# A nanobody against a Brassicaceae Toll/interleukin-1 receptor-like protein

Target, a Toll/interleukin-1 receptor-like protein from Brassicaceae: MTSSSSLHCNVFLSFRGTDTRKTFISHLYQALVDRGITTFKDDETITIGKPFPQEILTAIQNSIFAIITISKNFASSMWCLIELQSIMKLQNRKQYVIVPIFYGVKPSDLRDEEGDFLKQLKQLKEGDFLKQLKEGDISSFVEEVLKWKAALKNVSTLQGKNPTDL

Starting nanobody, numbered sequentially like the target: QVQLVESGGGLVQAGGSLRLSCAASGFTVSSYSMYWYRQAPGKEREWVAAILSNDGSTRYADSVKGRFTISRDNAKNTVYLQMNSLKPEDTAVYYCNVLILESIGGSTDYWGQGTQVTVSA

This is the structural model for those sequences.
Amino acid sequence: MTSSSSLHCNVFLSFRGTDTRKTFISHLYQALVDRGITTFKDDETITIGKPFPQEILTAIQNSIFAIITISKNFASSMWCLIELQSIMKLQNRKQYVIVPIFYGVKPSDLRDEEGDFLKQLKQLKEGDFLKQLKEGDISSFVEEVLKWKAALKNVSTLQGKNPTDL
Amino acid sequence: QVQLVESGGGLVQAGGSLRLSCAASGFTVSSYSMYWYRQAPGKEREWVAAILSNDGSTRYADSVKGRFTISRDNAKNTVYLQMNSLKPEDTAVYYCNVLILESIGGSTDYWGQGTQVTVSA
């Protein structure tokens, strides 16, 4: 449980670095590591023109907990949305646990049709989406945006944590 | 091409043992959590056991805990279910399963064809 080989981990941390204080994420990461919990911290690096890395999908797959920090501009990051959608595909697997942290937002904000998250989705560019696809992938941008909207709604229904109460 | 092939089922008397095998191809079993499910006639498919990726920890449904053991042999790319102290209520088709996140927005649940286990009184 505490040892790791390659990309295997017990916990996958998903967050938008520009929205979250470094001290919050660093303290969460350190607290897990101090307890002997192998943790993958996805230090997102947006590389323009590069596909979304398969190793991130593998790390999500190989975790047993996903901690997702949802912050005010979360839906402006296609990287975060891809991670969210991938994590939510595992929600019905036995022994996979999804823990949302609502960082400066409320769960109801994710369901608000007139709110900032829907506006962020509407501002996403298809050209940027196509750059995230691997060679041979076939995906409709419109269909993926609808799936991302559904994933935001779905995660908002889970019991989560508020970092200001920690 | 991902493929799962179960074997080792059969007819056994209550109190007996069987070992099921799931031979995998198209992926490495140690890289993914692997699952056993079962489905008795007229019932929904139910989870039985899991072996989690990377650390190899195991989990069991309460109905089989202490009687069944999941394991893997990485050299043979095979997952096993050792079933001891079998009861008539263990009668079912047993399925091996893996879920693979293969692409953006894409995932595939892979199932074997199943192997029948029948436990007579």

All structures and effects on binding described here are computed, and none is measured.

## CDR3 and the target's K89 and R93

The first mutant, S31I/N97E/L99F, has improved predicted binding. In CDR3, N97 hydrogen-bonds to the target's R93, and E97 turns that into a salt bridge, while the binder's D109 loses its own bridge to the same arginine. F99 keeps the leucine's backbone hydrogen bond to target Q61 and its packing against L90 and R93, and the larger ring also reaches K89. In CDR1, I31 only grazes the target's T58 and N62.

The charge pair and broader packing are plausible gains, though the three mutations cannot be separated here. This mutant becomes the parent.

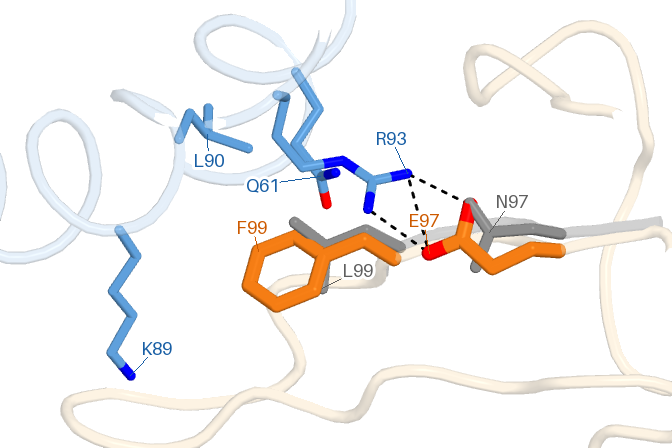
L99F and N97E near target Q61, K89, L90 and R93, with old side chains gray, new ones orange and target residues blue. Here and below, any dashes link polar atoms that lie close in one sampled model; the text counts only contacts that most of the models share.

With E102Q, predicted affinity falls. The backbone of E102 hydrogen-bonds to target K134, whereas Q102 loses that bond and sits loosely near L57, S86 and K89. The binder's Y35 and W47 also let go of target K94, although a few contacts form elsewhere. The acid may help position the loop among the target's lysines, and the parent keeps it.

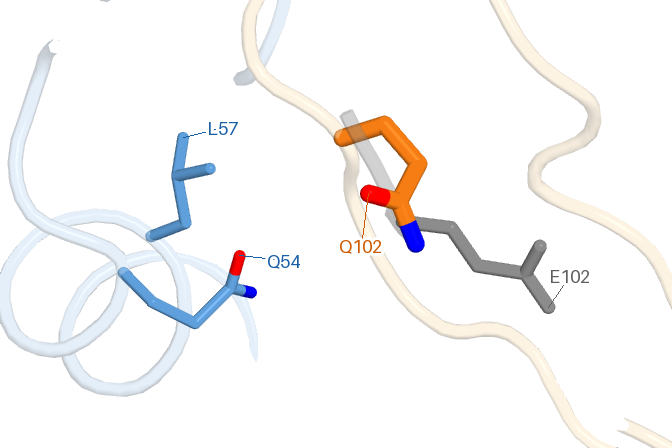
E102Q, with target Q54 and L57.

I31M/G106L/D109G is far less likely to bind, by the model, which finds no reliable way to dock it. The parent's residues make only slight contacts: I31 with target T58 and N62, G106 with K89, and D109 with R93. These do not explain so large a loss. Removing one glycine and adding another may change the shape of CDR3.

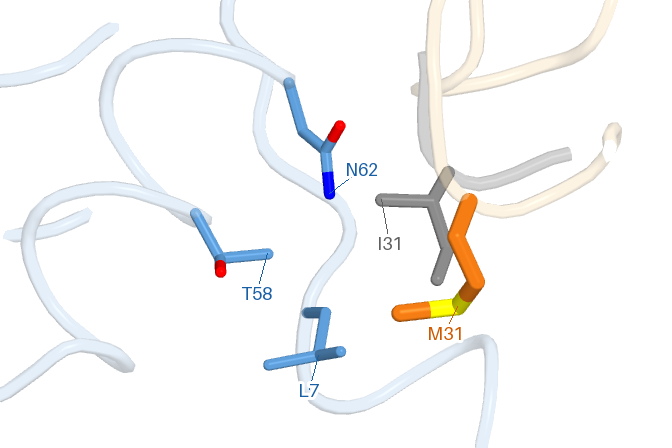
I31M, with target L7, T58 and N62.

Predicted binding is also sharply reduced for F99Y/G106K/S107N, and no convincing complex emerges. Tyrosine adds a hydroxyl to a ring that lies against the target's K89, L90 and R93. G106 and S107 both skim target K89, so a lysine at 106 could bring like charges together. Any of the three mutations could be responsible.

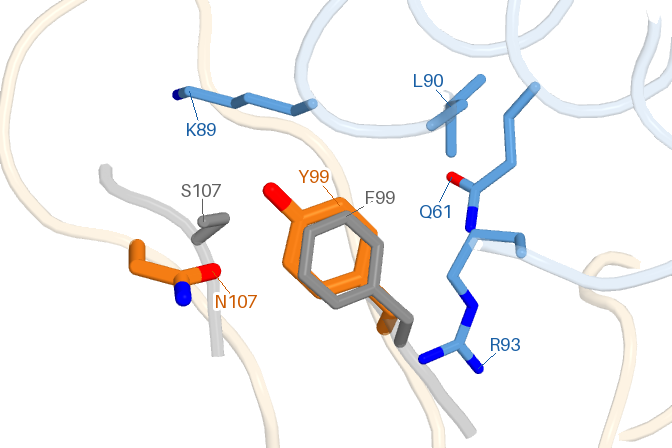
F99Y and S107N, with target Q61, K89, L90 and R93.

E97L/G106P lowers predicted affinity. Leucine cannot keep the salt bridge to target R93, and neither new residue holds a steady contact. The nanobody shifts, with Y32 leaving target Q61 and Y35 leaving R93, while S33 and L52 move onto N62. Losing the charge pair is a reasonable explanation, but so is stiffening the loop with proline. The parent stands.

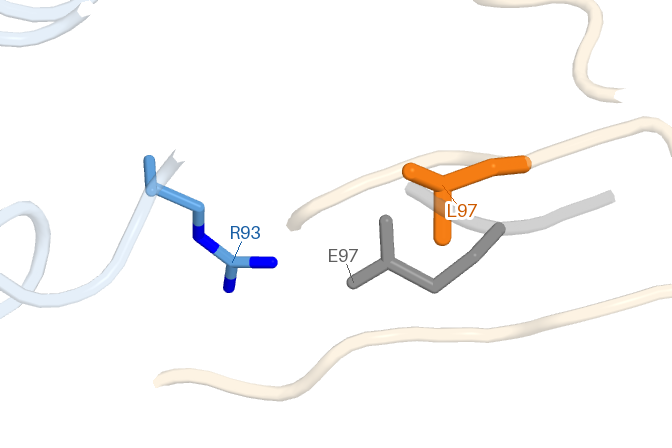
E97L, with target R93.

## The target surface around Q61, N62 and I64

For L52S/L101G, predicted affinity falls steeply and the binding mode becomes uncertain. In the parent, L52 of CDR2 rests against target I64. L101 of CDR3 lies among the target's I60, Q61, S86 and K89, and its backbone hydrogen-bonds to Q54 and Q61. Serine and glycine give up nonpolar bulk at both sites, which probably costs packing, though the share of each is unknown.

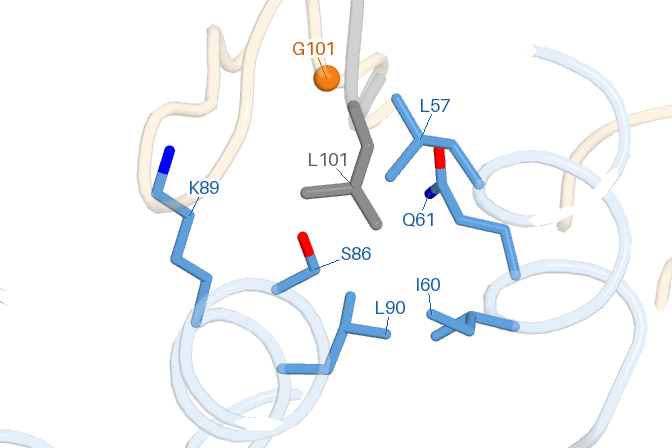
L101G laid onto the parent's pose, with target L57, I60, Q61, S86, K89 and L90.

S33N/I100V is more likely to bind, by the model. S33 in CDR1 only brushes target Q61, but N33 settles against N62 and makes two kinds of hydrogen bond with it, one through its own backbone and one to the target's backbone. The binder's I31 gains a backbone bond to N62 too. V100, like the isoleucine before it, has little contact beyond a touch on Q61.

Against these gains, the binder's Y35 releases target K94 and S53 loses a bond to the Q61 backbone. The contacts point toward the asparagine, though it is not tested apart from V100. Both are carried forward in the new parent.

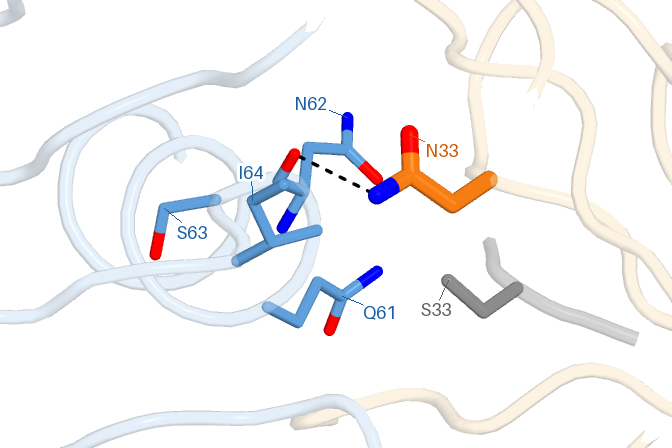
S33N, with target Q61, N62, S63 and I64.

L52F/F99D greatly reduces predicted binding, leaving no dependable placement on the target. F99 had covered the target's L90 and R93. Aspartate might seem a partner for that arginine, but it offers little surface to the leucine, and the binder's E97 already supplies an acid. Phenylalanine at 52 may also be too bulky beside target I64.

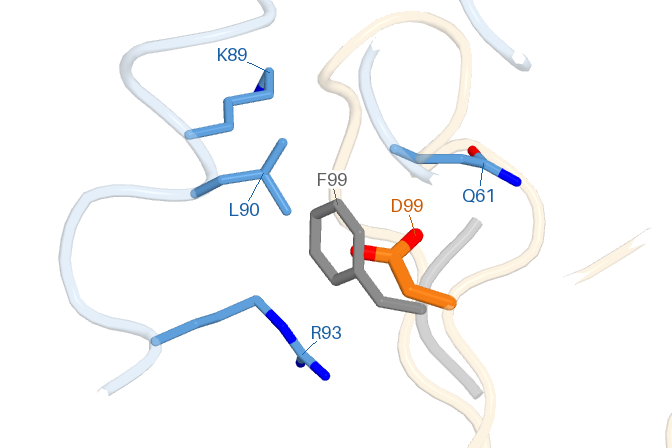
F99D laid onto the parent's pose, with target Q61, K89, L90 and R93.

N33D alone makes predicted affinity plunge, and the model can no longer place the nanobody with confidence. Aspartate has nearly the shape of asparagine, but lacks the amide NH2 that can donate a hydrogen bond to the backbone of target N62. Since serine was tolerated here, the missing bond is unlikely to be the whole story. A negative charge pressed against the target's backbone is probably costly in itself.

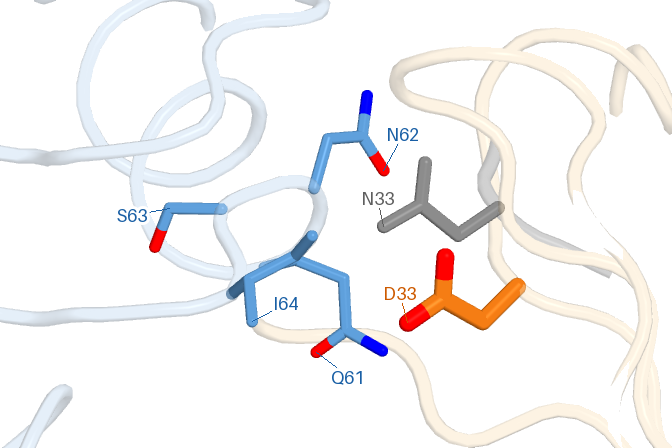
N33D, with target Q61, N62, S63 and I64.

## Contacts across the three CDRs

The mutant F99Y/S103K/D109L is much less likely to bind, by the model, and yields no trustworthy complex. In this parent D109 again forms a salt bridge with target R93, which leucine cannot do. S103 lies lightly against the target's L57 and D137, so lysine could in principle reach an acid, but might crowd the loop. Tyrosine again alters the ring next to L90, and the three effects remain entangled.

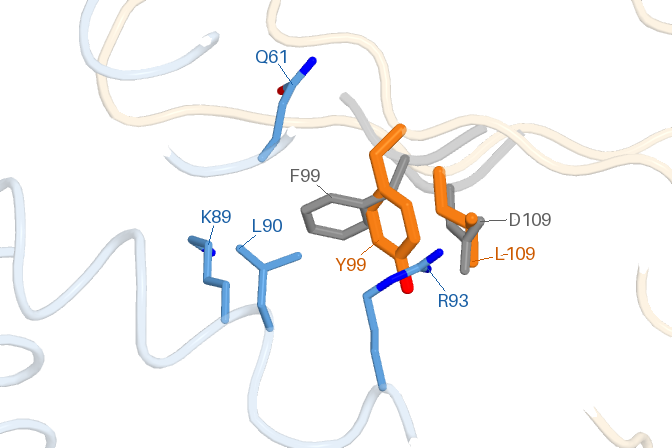
F99Y and D109L laid onto the parent's pose, with target Q61, K89, L90 and R93.

Predicted binding drops heavily with N33D/L52F/V100M, for which no clear binding mode is found. N33D, which disturbs the partner of target N62, is enough to do this alone. We therefore learn little about phenylalanine against target I64 or methionine near Q61, except that they do not rescue it.

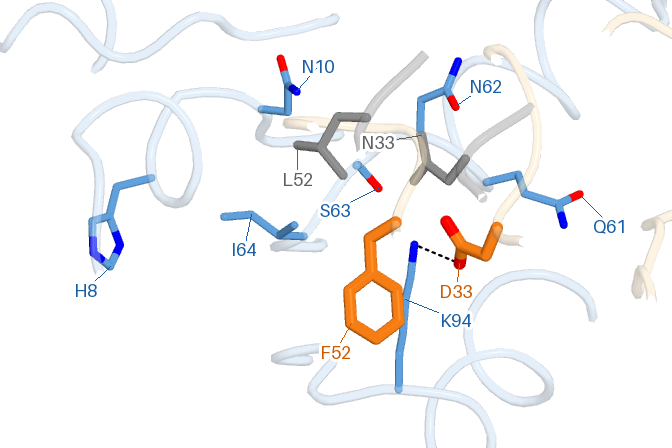
N33D and L52F, with target H8, N10, Q61, N62, S63, I64 and K94.

With S103G, predicted affinity rises. The serine makes only glancing contacts with the target's L57 and D137, and glycine keeps these while edging toward Q54. The neighboring I104 adds target E144 to its packing partners, but it did so in E102Q too, so that contact is an incomplete explanation. Glycine may let the tip of CDR3 turn more comfortably. This mutant is now the parent.

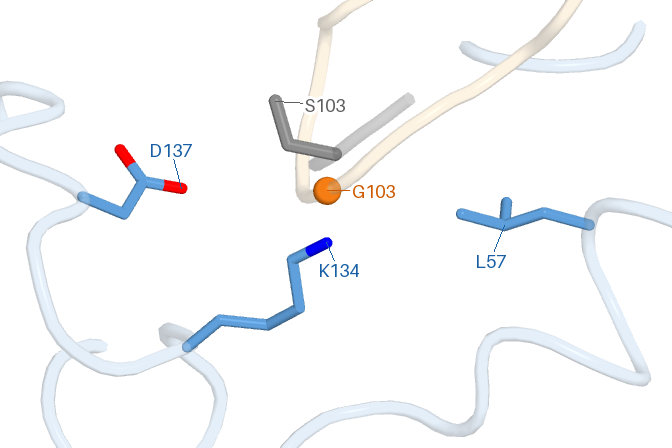
S103G, with target L57, K134 and D137.

F99Y/L101R/I104T brings a large fall in predicted affinity, with no credible docked structure. All three of CDR3's main hydrophobic contacts become more polar. Arginine replaces a leucine nestled among the target's L57, I60, Q61, S86 and K89, and threonine replaces an isoleucine held by I82, F129, Q132, L133 and E144. Both sites seem suited to nonpolar side chains. F99Y has accompanied a large predicted loss each time, but never as the only mutation.

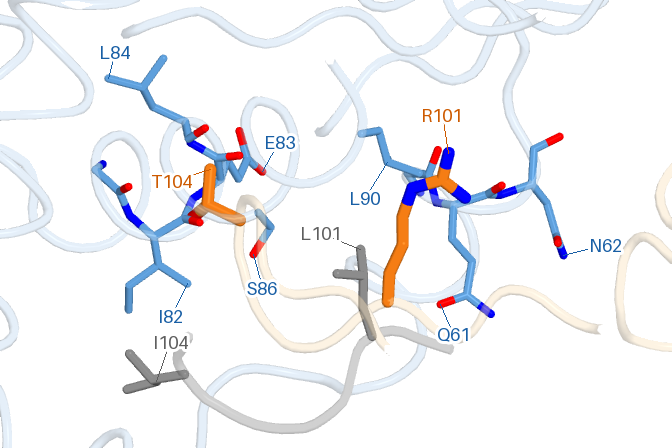
I104T and L101R laid onto the parent's pose, with target I60, Q61, N62, L81, I82, E83, L84, S86 and L90.

The reversion I31S leaves predicted binding essentially unchanged. Either residue hydrogen-bonds to target N62 through its backbone, so the side chain appears to matter little. The binder's Y32 loses its contact with target T58, and F99 its backbone bond to Q61, at no evident cost. The parent retains I31.

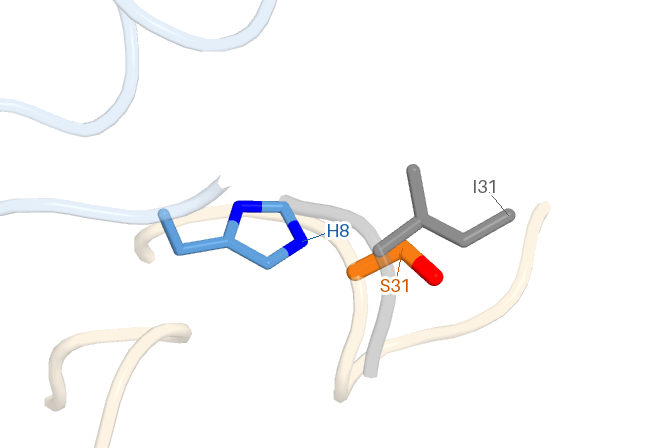
I31S, with target H8.

Y35F/L101V is far less likely to bind, by the model, and its position on the target is unresolved. Y35 in CDR1 has only marginal contact with the target's R93 and Q95, while L101 is deeply engaged from L57 to K89. The shorter, β-branched valine may fail to fill that site or may strain the backbone that bonds to target Q54 and Q61. The loss of the tyrosine hydroxyl cannot be excluded as a cause.

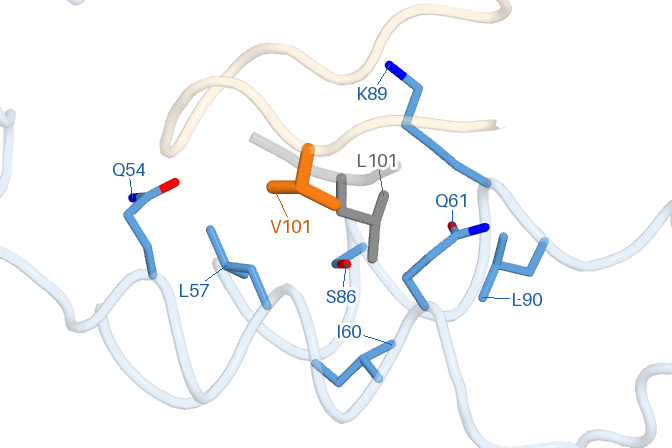
L101V, with target Q54, L57, I60, Q61, S86, K89 and L90.

## What the target wants from a binder

The best design carries S31I/S33N/N97E/L99F/I100V/S103G. Its predicted binding is much improved over the start, and the modelled interface is moderately confident.

Its sequence is: QVQLVESGGGLVQAGGSLRLSCAASGFTVSIYNMYWYRQAPGKEREWVAAILSNDGSTRYADSVKGRFTISRDNAKNTVYLQMNSLKPEDTAVYYCEVFVLEGIGGSTDYWGQGTQVTVSA

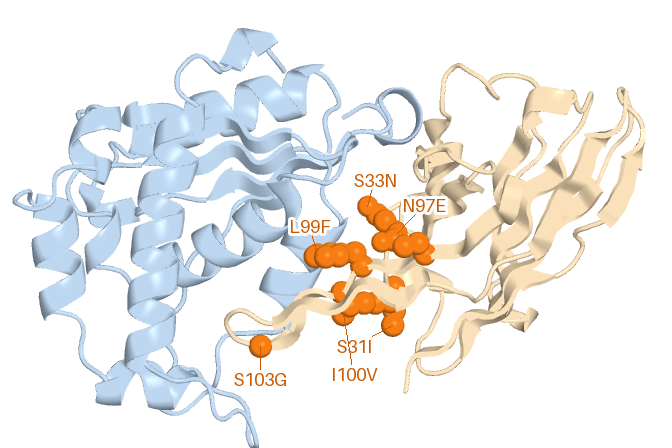
The whole final complex, with the target pale blue, the binder pale orange and side chains that differ from the start as orange spheres.

The predictions favor a CDR3 that lays hydrophobic side chains against the target's helices: F99 on L90 and R93, L101 between L57, I60 and K89, and I104 among I82, F129 and L133. Backbone hydrogen bonds to target Q54, Q61 and K89 hold the loop in place, and an acid at binder position 97 pairs with R93. Within the loop, single mutations support glutamate over glutamine at 102 and glycine over serine at 103.

At target N62, the model prefers a neutral amide at binder position 33, while position 31 accepts isoleucine or serine. CDR2 completes the interface with L52 against target I64 and polar contacts to H8 and N10.

The clearest thing to avoid is aspartate at binder position 33. The predictions also argue against shrinking or adding polarity to 99, 101 and 104, and against replacing L52 or G106, although that evidence comes only from combined mutations.